A Nanobody Interface with a Bacterial TfoX N-Terminal Domain

The target was a bacterial protein containing a TfoX N-terminal domain, and the sequence used may represent only one domain of it.

Target sequence: MPVDSFLPFVLERLATLPELRSKRMFGGYGLYSGKVFFGIVFDGRLYFKTHPATLAGYLDRHAEVFAPSEKQVLQNYREVPVEILEDADSLVIWAKAAVQS

The site comprised a largely hydrophobic patch of strands with adjoining loops and several polar and basic side chains. The binder was a 123-residue nanobody, numbered sequentially rather than by an antibody scheme.

Starting nanobody: QVQLVESGGGLVQAGGSLRLSCAASGSSFSSAALGWYRQAPGKERELVAAITPDGRTYYADSVKGRFTISRDNAKNTVYLQMNSLKPEDTAVYYCNFNSNIWALFSGGAYGYWGKGTPVTVSS

Modelled complex:
């Protein structure tokens, strides 16, 4: 998916989240549901906040941690696996889990 | 370990200005991301401003155009210049020192916190 189209694609699939917003920042976009920051779009990839109950699902699918540089690793954010990204129902379920963590 | 001491808070009339300072002790200030948060009574703590090691900034919509974050790496200090203050700016203000600018948007996770400095804006 071209980088210019990726954010709109993500937002369309997540449109059922309450008060979904995006905000441009630091070379990417932050994703909010109301006041809850739960996701990052960066360099054409989507990352969700993880917590202990959701982490195994990411690890089982070899999801990489969000690391925009070698020195800037955000351990509680992992790339959304392609099979989840491409299934709208799964993507919404995983996003809601990130919001509630 | 990093220790943070905020100062510059106090009582000010609406329309006035205050400059907050947060002095950091320890190493790595020049490579750190810094943020200012505030917490009003009965409200959740919110990020109001952030600054990267290379000086790029973020402001919450409620303070954009009125507040300015800056840093002085020689003094290991981050500042918040607060102009055109309103009663709704009344809060305890905290600084956060973090290795990662993006962590500031996740509530300052894995960072160091100051004890806070109270600001009261009277009408």
């Amino acid at each position: 998916m071209p980088v210019d189209s990726f954010l709109p694609f993500v937002l369309e699939r997540l449109a059922t989240l309450p008060e979904l917003r995006s905000k441009r920042m630091f070379g990417g976009y932050g994703l909010y549901s109301g006041k809850v920051f739960f996701g990052i779009v960066f360099d054409g990839r989507l990352y969700f906040k993880t917590h202990p109950a959701t982490l195994a699902g990411y690890l089982d699918r070899h999801a990489e941690v969000f690391a925009p540089s070698e020195k800037q690793v955000l351990q509680n954010y992992r790339e959304v696996p392609v099979e989840i990204l491409e299934d709208a129902d799964s993507l919404v379920i995983w996003a809601k889990a990130a919001v509630q963590s | 370990q990093v220790q943070l001491v905020e100062s510059g808070g106090g009582l000010v009339q609406a329309g006035g200005s205050l400059r907050l300072s947060c002095a950091a002790s320890g190493s790595s200030f020049s490579s750190a991301a810094l943020g200012w948060y505030r917490q009003a009574p009965g409200k959740e703590r919110e990020l109001v401003a952030a600054i990267t090691p290379d000086g790029r900034t973020y402001y919450a919509d409620s303070v954009k155009g009125r507040f300015t974050i800056s840093r002085d790496n020689a003094k290991n200090t981050v500042y918040l210049q607060m102009n055109s203050l309103k009663p709704e700016d009344t809060a305890v203000y905290y600084c956060n020192f973090n290795s990662n600018i993006w962590a500031l948007f996740s509530g300052g996770a894995y960072g160091y916190w100051g004890k806070g400095t109270p600001v009261t804006v009277s009408s």

All structures were computed, and every statement about binding rests on a predicted score for the interface, not on measurement.

In the starting model, binder residues Thr52, Arg56 and Tyr58 of CDR2 and Ile101 of CDR3 surrounded target Phe26, while framework Asp61 paired with target Lys23. From CDR3, Trp102 lay against target Met25, Phe26, Gly28, Phe37, Ile40, Phe42 and Phe66, flanked by Phe105. This design was the first lead.

1. The CDR3 substitutions S99I, I101L and Y110S were together predicted to be deleterious. Binder Ile101 had rested on target Phe26, whereas Ser99 and Tyr110 only grazed target Gln72 and Asn76, respectively. The mutant could not be placed reliably, leaving the cause unresolved.

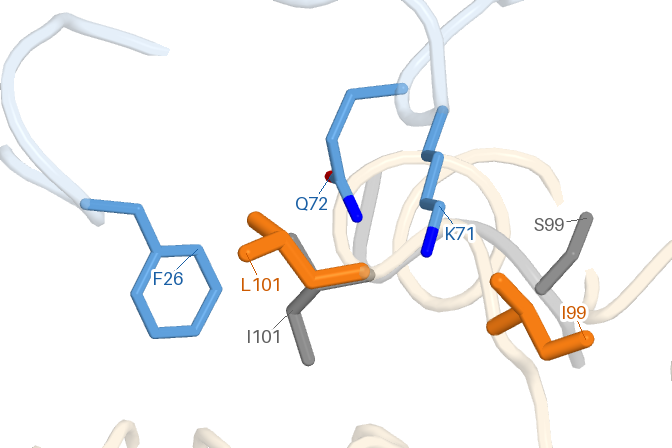
I101L and S99I near target Phe26, Lys71 and Gln72, with old side chains gray, new ones orange and target residues blue. The close-ups each come from a single predicted structure, whose polar contacts are dashed; some don't hold up in repeat predictions, and the text doesn't count them.

2. With F105Y, S106R and Y110G, predicted affinity decreased sharply. Binder Phe105 had covered target Met25, Phe26 and Phe37, and Ser106 had hydrogen-bonded to target Tyr77. No dependable model emerged, although arginine may be ill suited to a position near target Lys49.

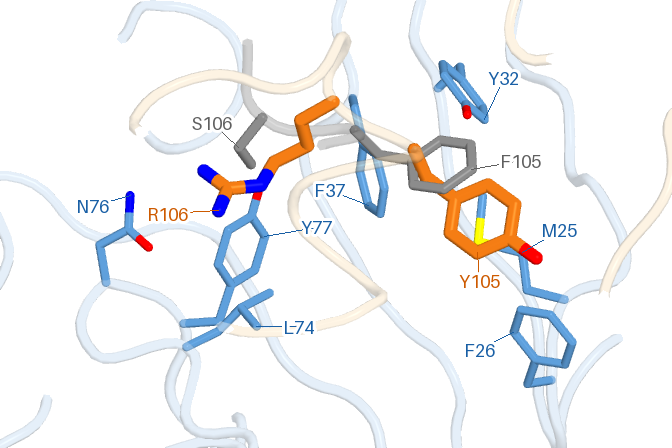
F105Y and S106R with target Met25, Phe26, Phe37 and Tyr77.

3. I101Y alone was far inferior by the score. The binder's contact with target Phe26 gave way to an uncertain binding mode, suggesting that this position had too little room for an aromatic ring.

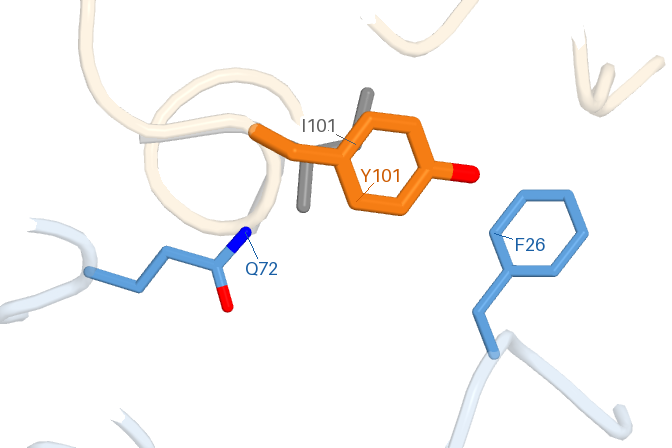
I101Y beside target Phe26 and Gln72.

4. Y58D, in CDR2, was predicted to be beneficial. Tyrosine had lain against target Lys23 and Phe26; aspartate kept the Phe26 contact and formed a salt bridge to Lys23, while that of binder Asp61 disappeared. Binder Ser106 and Tyr110 also settled against target Tyr77 and Asn76, respectively. The lysine probably favored a short polar partner here, and the mutant became the current lead.

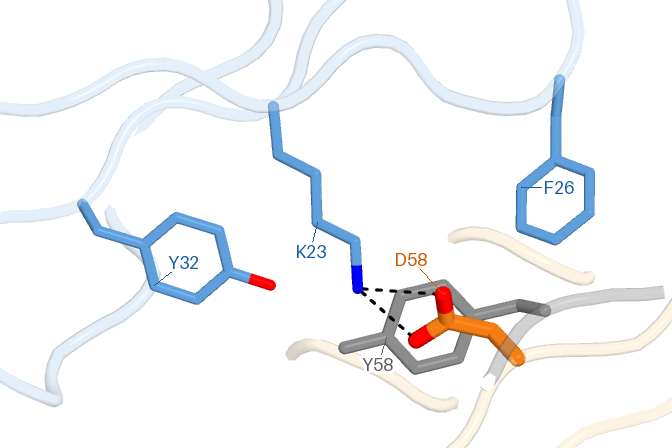
Y58D with target Lys23, Phe26 and Tyr32.

5. Combining D58G, N100R and I101V gave what was expected to be a much weaker binder. Glycine removed the new salt bridge, and arginine replaced an asparagine that had hydrogen-bonded to the backbone of target Gln72. Without a credible complex, neither could be separated from the shortening of binder residue 101.

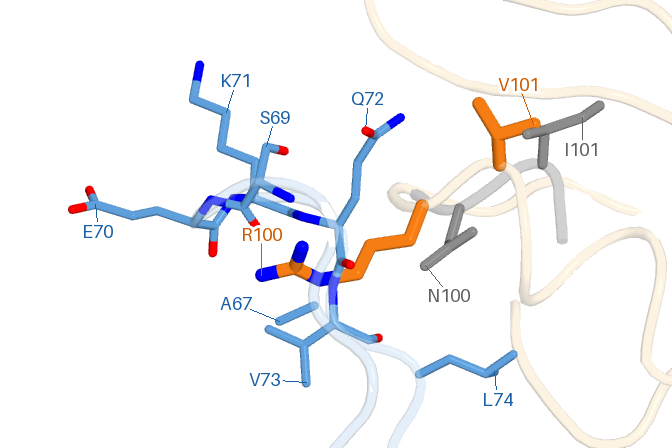
N100R and I101V, superimposed on the earlier design's pose, near target Lys71, Gln72, Val73 and Leu74.

6. R56S with I101T was predicted to be strongly deleterious. Both original binder side chains had touched target Phe26, and the mutant's orientation was uncertain. Smaller, hydroxyl-bearing replacements plausibly gave the ring less nonpolar cover.

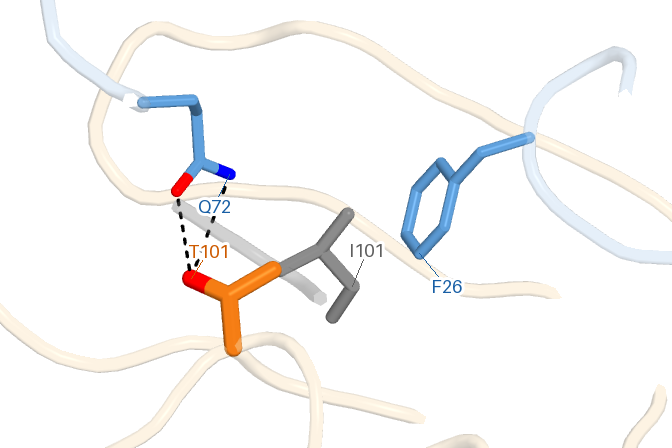
I101T near target Phe26 and Gln72.

7. Predicted affinity fell steeply for T52K with S99I. Binder Thr52 had adjoined target Phe26, while Ser99 only brushed target Lys71 and Gln72. No trustworthy arrangement was found; a long, charged lysine may fit poorly beside the ring, although S99I could also have contributed.

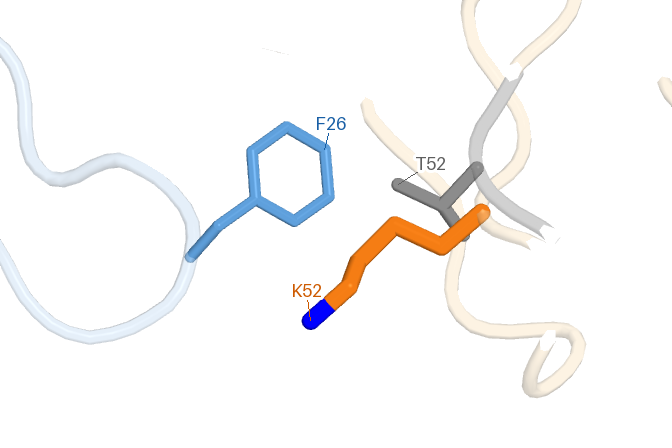
T52K next to target Phe26.

8. The pair R56S and I101L was inferior by the score. Binder Leu101 still met target Phe26 and added a backbone hydrogen bond to Gln72, but Ser56 made no persistent contact. Small gains elsewhere came with the loss of binder Tyr110's contact with target Asn76. Removing arginine from Phe26 was a plausible cost, though not an isolated one.

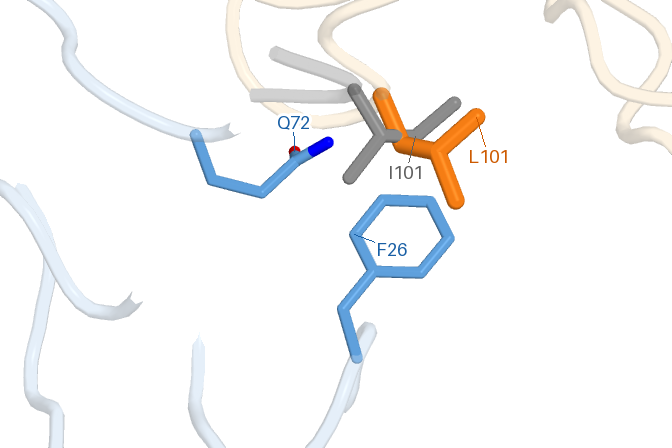
I101L with target Phe26 and Gln72.

9. A much weaker binder was expected from D58P, F105R and Y110M. These removed, respectively, the salt bridge to target Lys23, a ring on the hydrophobic patch, and a ring against target Leu74, Gln75 and Asn76. The complex was poorly defined, but placing a charge against target Met25 and Phe37 was likely to be costly.

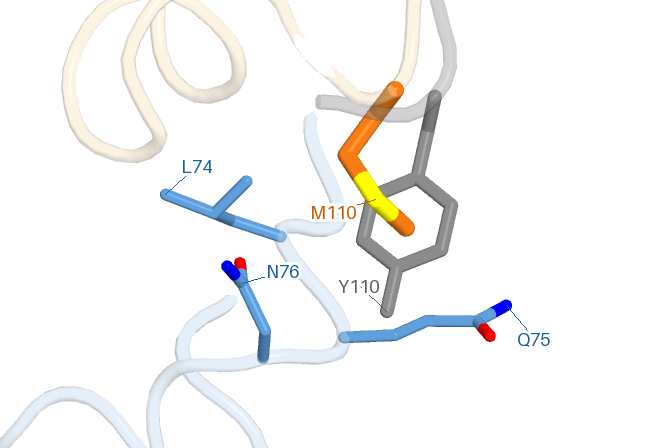
Y110M, overlaid on the earlier design's pose, beside target Leu74, Gln75 and Asn76.

10. N100Y, W102Y and A103I together were far inferior by the score, and yielded no reliable structure. Binder Asn100 had engaged target Gln72, and Ala103 had scarcely reached Leu74. Trp102 had spanned the hydrophobic patch from Met25 to Phe66, which a smaller, more polar tyrosine would probably fill less well.

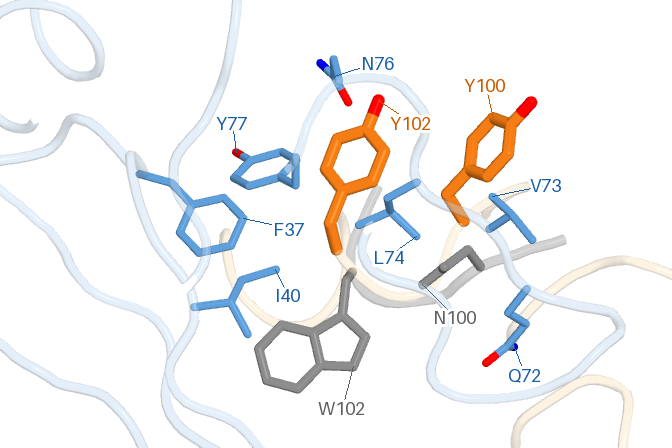
W102Y and N100Y among target Phe37, Ile40, Gln72, Val73 and Leu74.

11. Y59F, N100R and S106K caused a large decrease in predicted affinity. Binder Tyr59 had been marginal to target Lys23, whereas Asn100 and Ser106 had hydrogen-bonded to target Gln72 and Tyr77, respectively. The mutant's placement was doubtful, perhaps because two positive charges were introduced on a side of the site containing target Lys49 and Lys71.

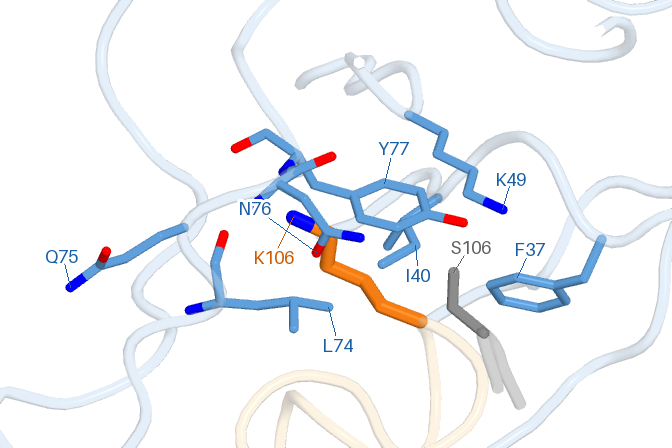
S106K, superimposed on the earlier design's pose, near target Lys49, Asn76 and Tyr77.

12. N100G with Y110R was predicted to be highly deleterious. Glycine left no side chain to meet target Gln72, and arginine replaced the ring along target Leu74 to Asn76. No convincing model was available to distinguish these effects.

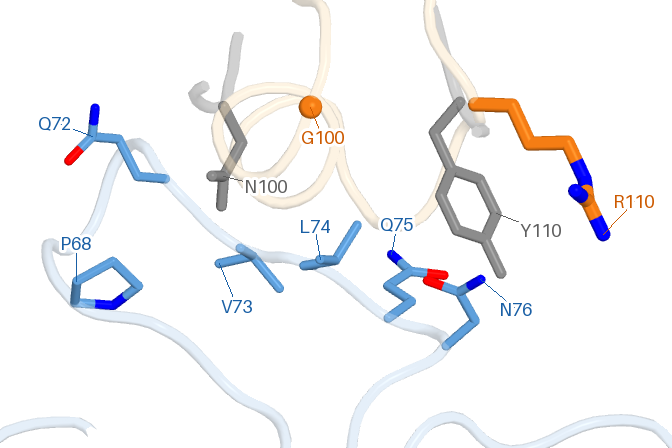
N100G and Y110R, overlaid on the earlier design's pose, with target Gln72, Leu74, Gln75 and Asn76.

13. Predicted affinity increased with S106D and Y110D. Binder Asp106 preserved the hydrogen bond to target Tyr77 and added a salt bridge to Lys49, and Trp102 gained contact with target Phe42. Asp110 had no lasting partner, so the tyrosine's contacts appeared dispensable. Charge complementarity offered a likely explanation, though neither substitution was tested alone. Both entered the current lead.

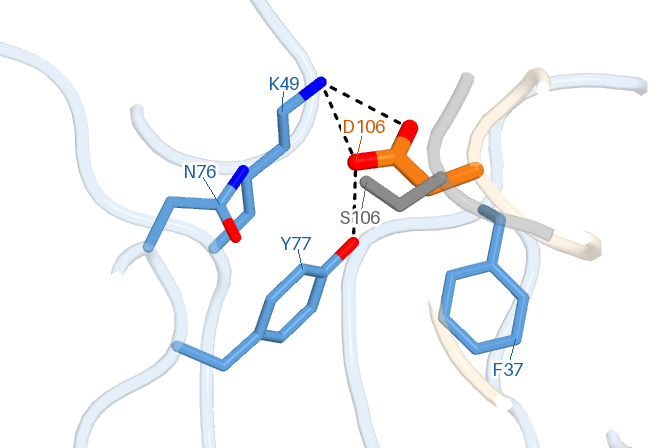
S106D with target Phe37, Lys49, Asn76 and Tyr77.

14. The mutant carrying W102F, F105Y and D106E was expected to be a far weaker binder. Its position on the target remained unsettled. Phenylalanine offered the hydrophobic patch less surface than tryptophan, and the longer glutamate may have misaligned the contacts with target Lys49 and Tyr77; the share of F105Y was unknown.

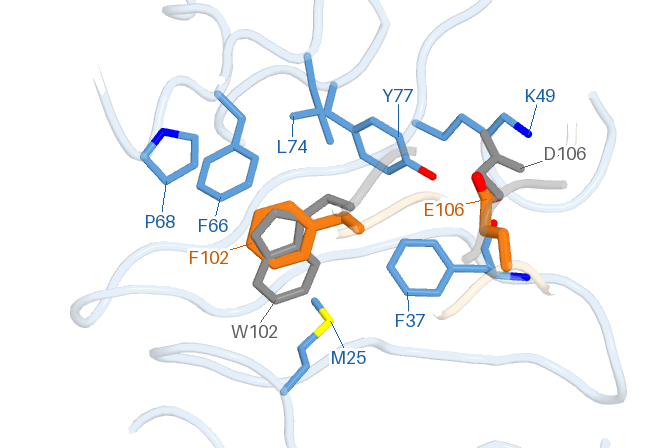
W102F and D106E with target Met25, Phe37, Lys49, Phe66 and Tyr77.

15. N100F, I101V and F105Y together were superior by the score. Binder Asn100 had touched target Gln72 and Leu74 and hydrogen-bonded to the Val73 backbone; phenylalanine gave up that bond but contacted all three, plus Phe66 and Pro68. Val101 and Tyr105 kept their predecessors' partners, and both had appeared in much poorer mutants, so neither was prohibitive in itself. Binder Asp61 gained a salt bridge to target Arg21, Asp106 shifted from Lys49 toward Leu74 and Asn76, and Trp102 lost contact with Tyr29 and Phe42. Broader nonpolar packing at position 100 may have outweighed the losses. All three substitutions were carried forward.

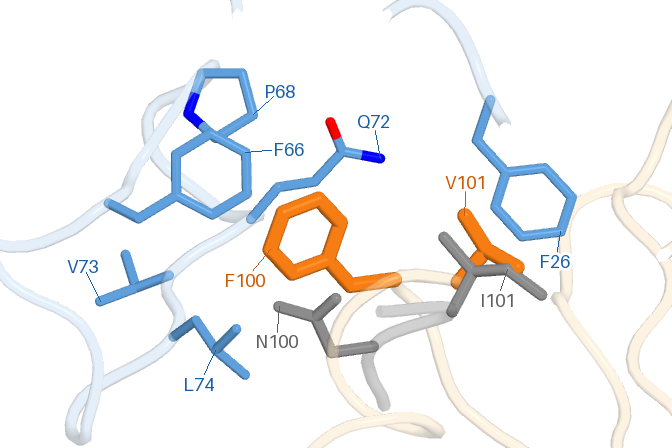
N100F and I101V with target Phe26, Phe66, Pro68, Gln72, Val73 and Leu74.

16. The CDR2 substitutions T52S, D58N and Y59V were jointly predicted to be beneficial. Binder Asn58 exchanged the salt bridge to target Lys23 for a hydrogen bond and touched Met25 as well as Phe26. Ser52 stayed on Phe26, Val59 retained a backbone hydrogen bond to Lys23, and binder Ala50 newly reached Phe26. Smaller side chains may have let CDR2 approach more closely. The mutant became the current lead.

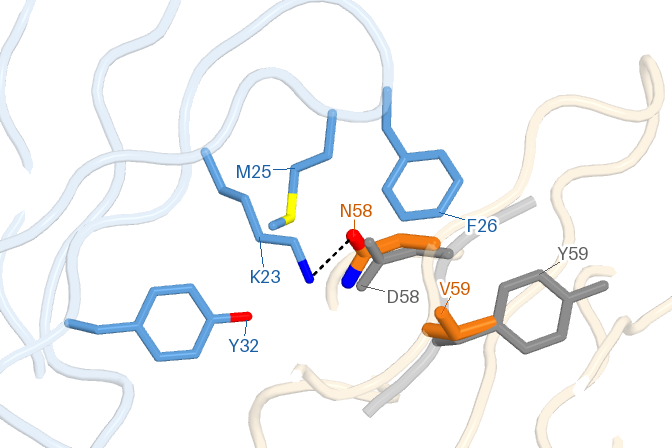
D58N and Y59V near target Lys23, Met25, Phe26 and Tyr32.

This last lead was the best design overall, far superior to the start by the score and with a confidently modelled interface. It differed from the start by T52S, Y58N, Y59V, N100F, I101V, F105Y, S106D and Y110D.

Final nanobody: QVQLVESGGGLVQAGGSLRLSCAASGSSFSSAALGWYRQAPGKERELVAAISPDGRTNVADSVKGRFTISRDNAKNTVYLQMNSLKPEDTAVYYCNFNSFVWALYDGGADGYWGKGTPVTVSS

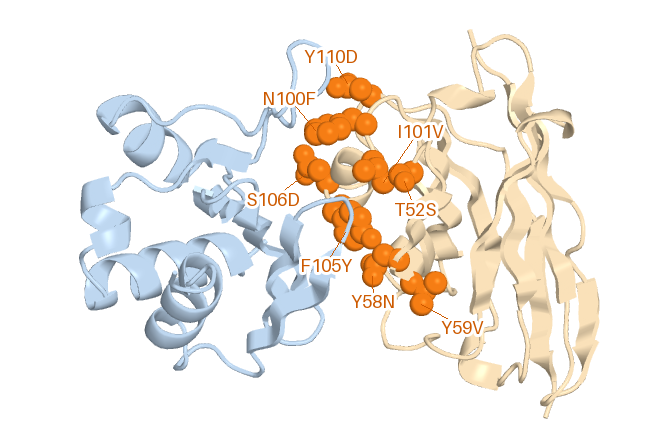
The final complex, with the target pale blue, the binder pale orange and side chains differing from the start shown as orange spheres.

The predictions favored a binder that enclosed target Phe26 and covered the neighboring hydrophobic patch. Binder Trp102 was central and was retained in every lead, supported by phenylalanine or tyrosine at 105 and by Phe100 against the target's Phe66 to Leu74 loop. Around Phe26, the preferred binder residues were serine or threonine at 52, arginine at 56, and isoleucine or valine at 101.

At the margins, the predictions favored short polar or acidic binder side chains: aspartate or asparagine at 58 for target Lys23, Asp61 for Arg21 and Lys23, and Asp106 beside Asn76 and Tyr77. Position 110 did not appear to need a direct contact. The predictions argued against tyrosine at 101, smaller rings at 102, and new lysines or arginines at 52, 100, 105, 106 or 110, although only the first of these was tested in isolation.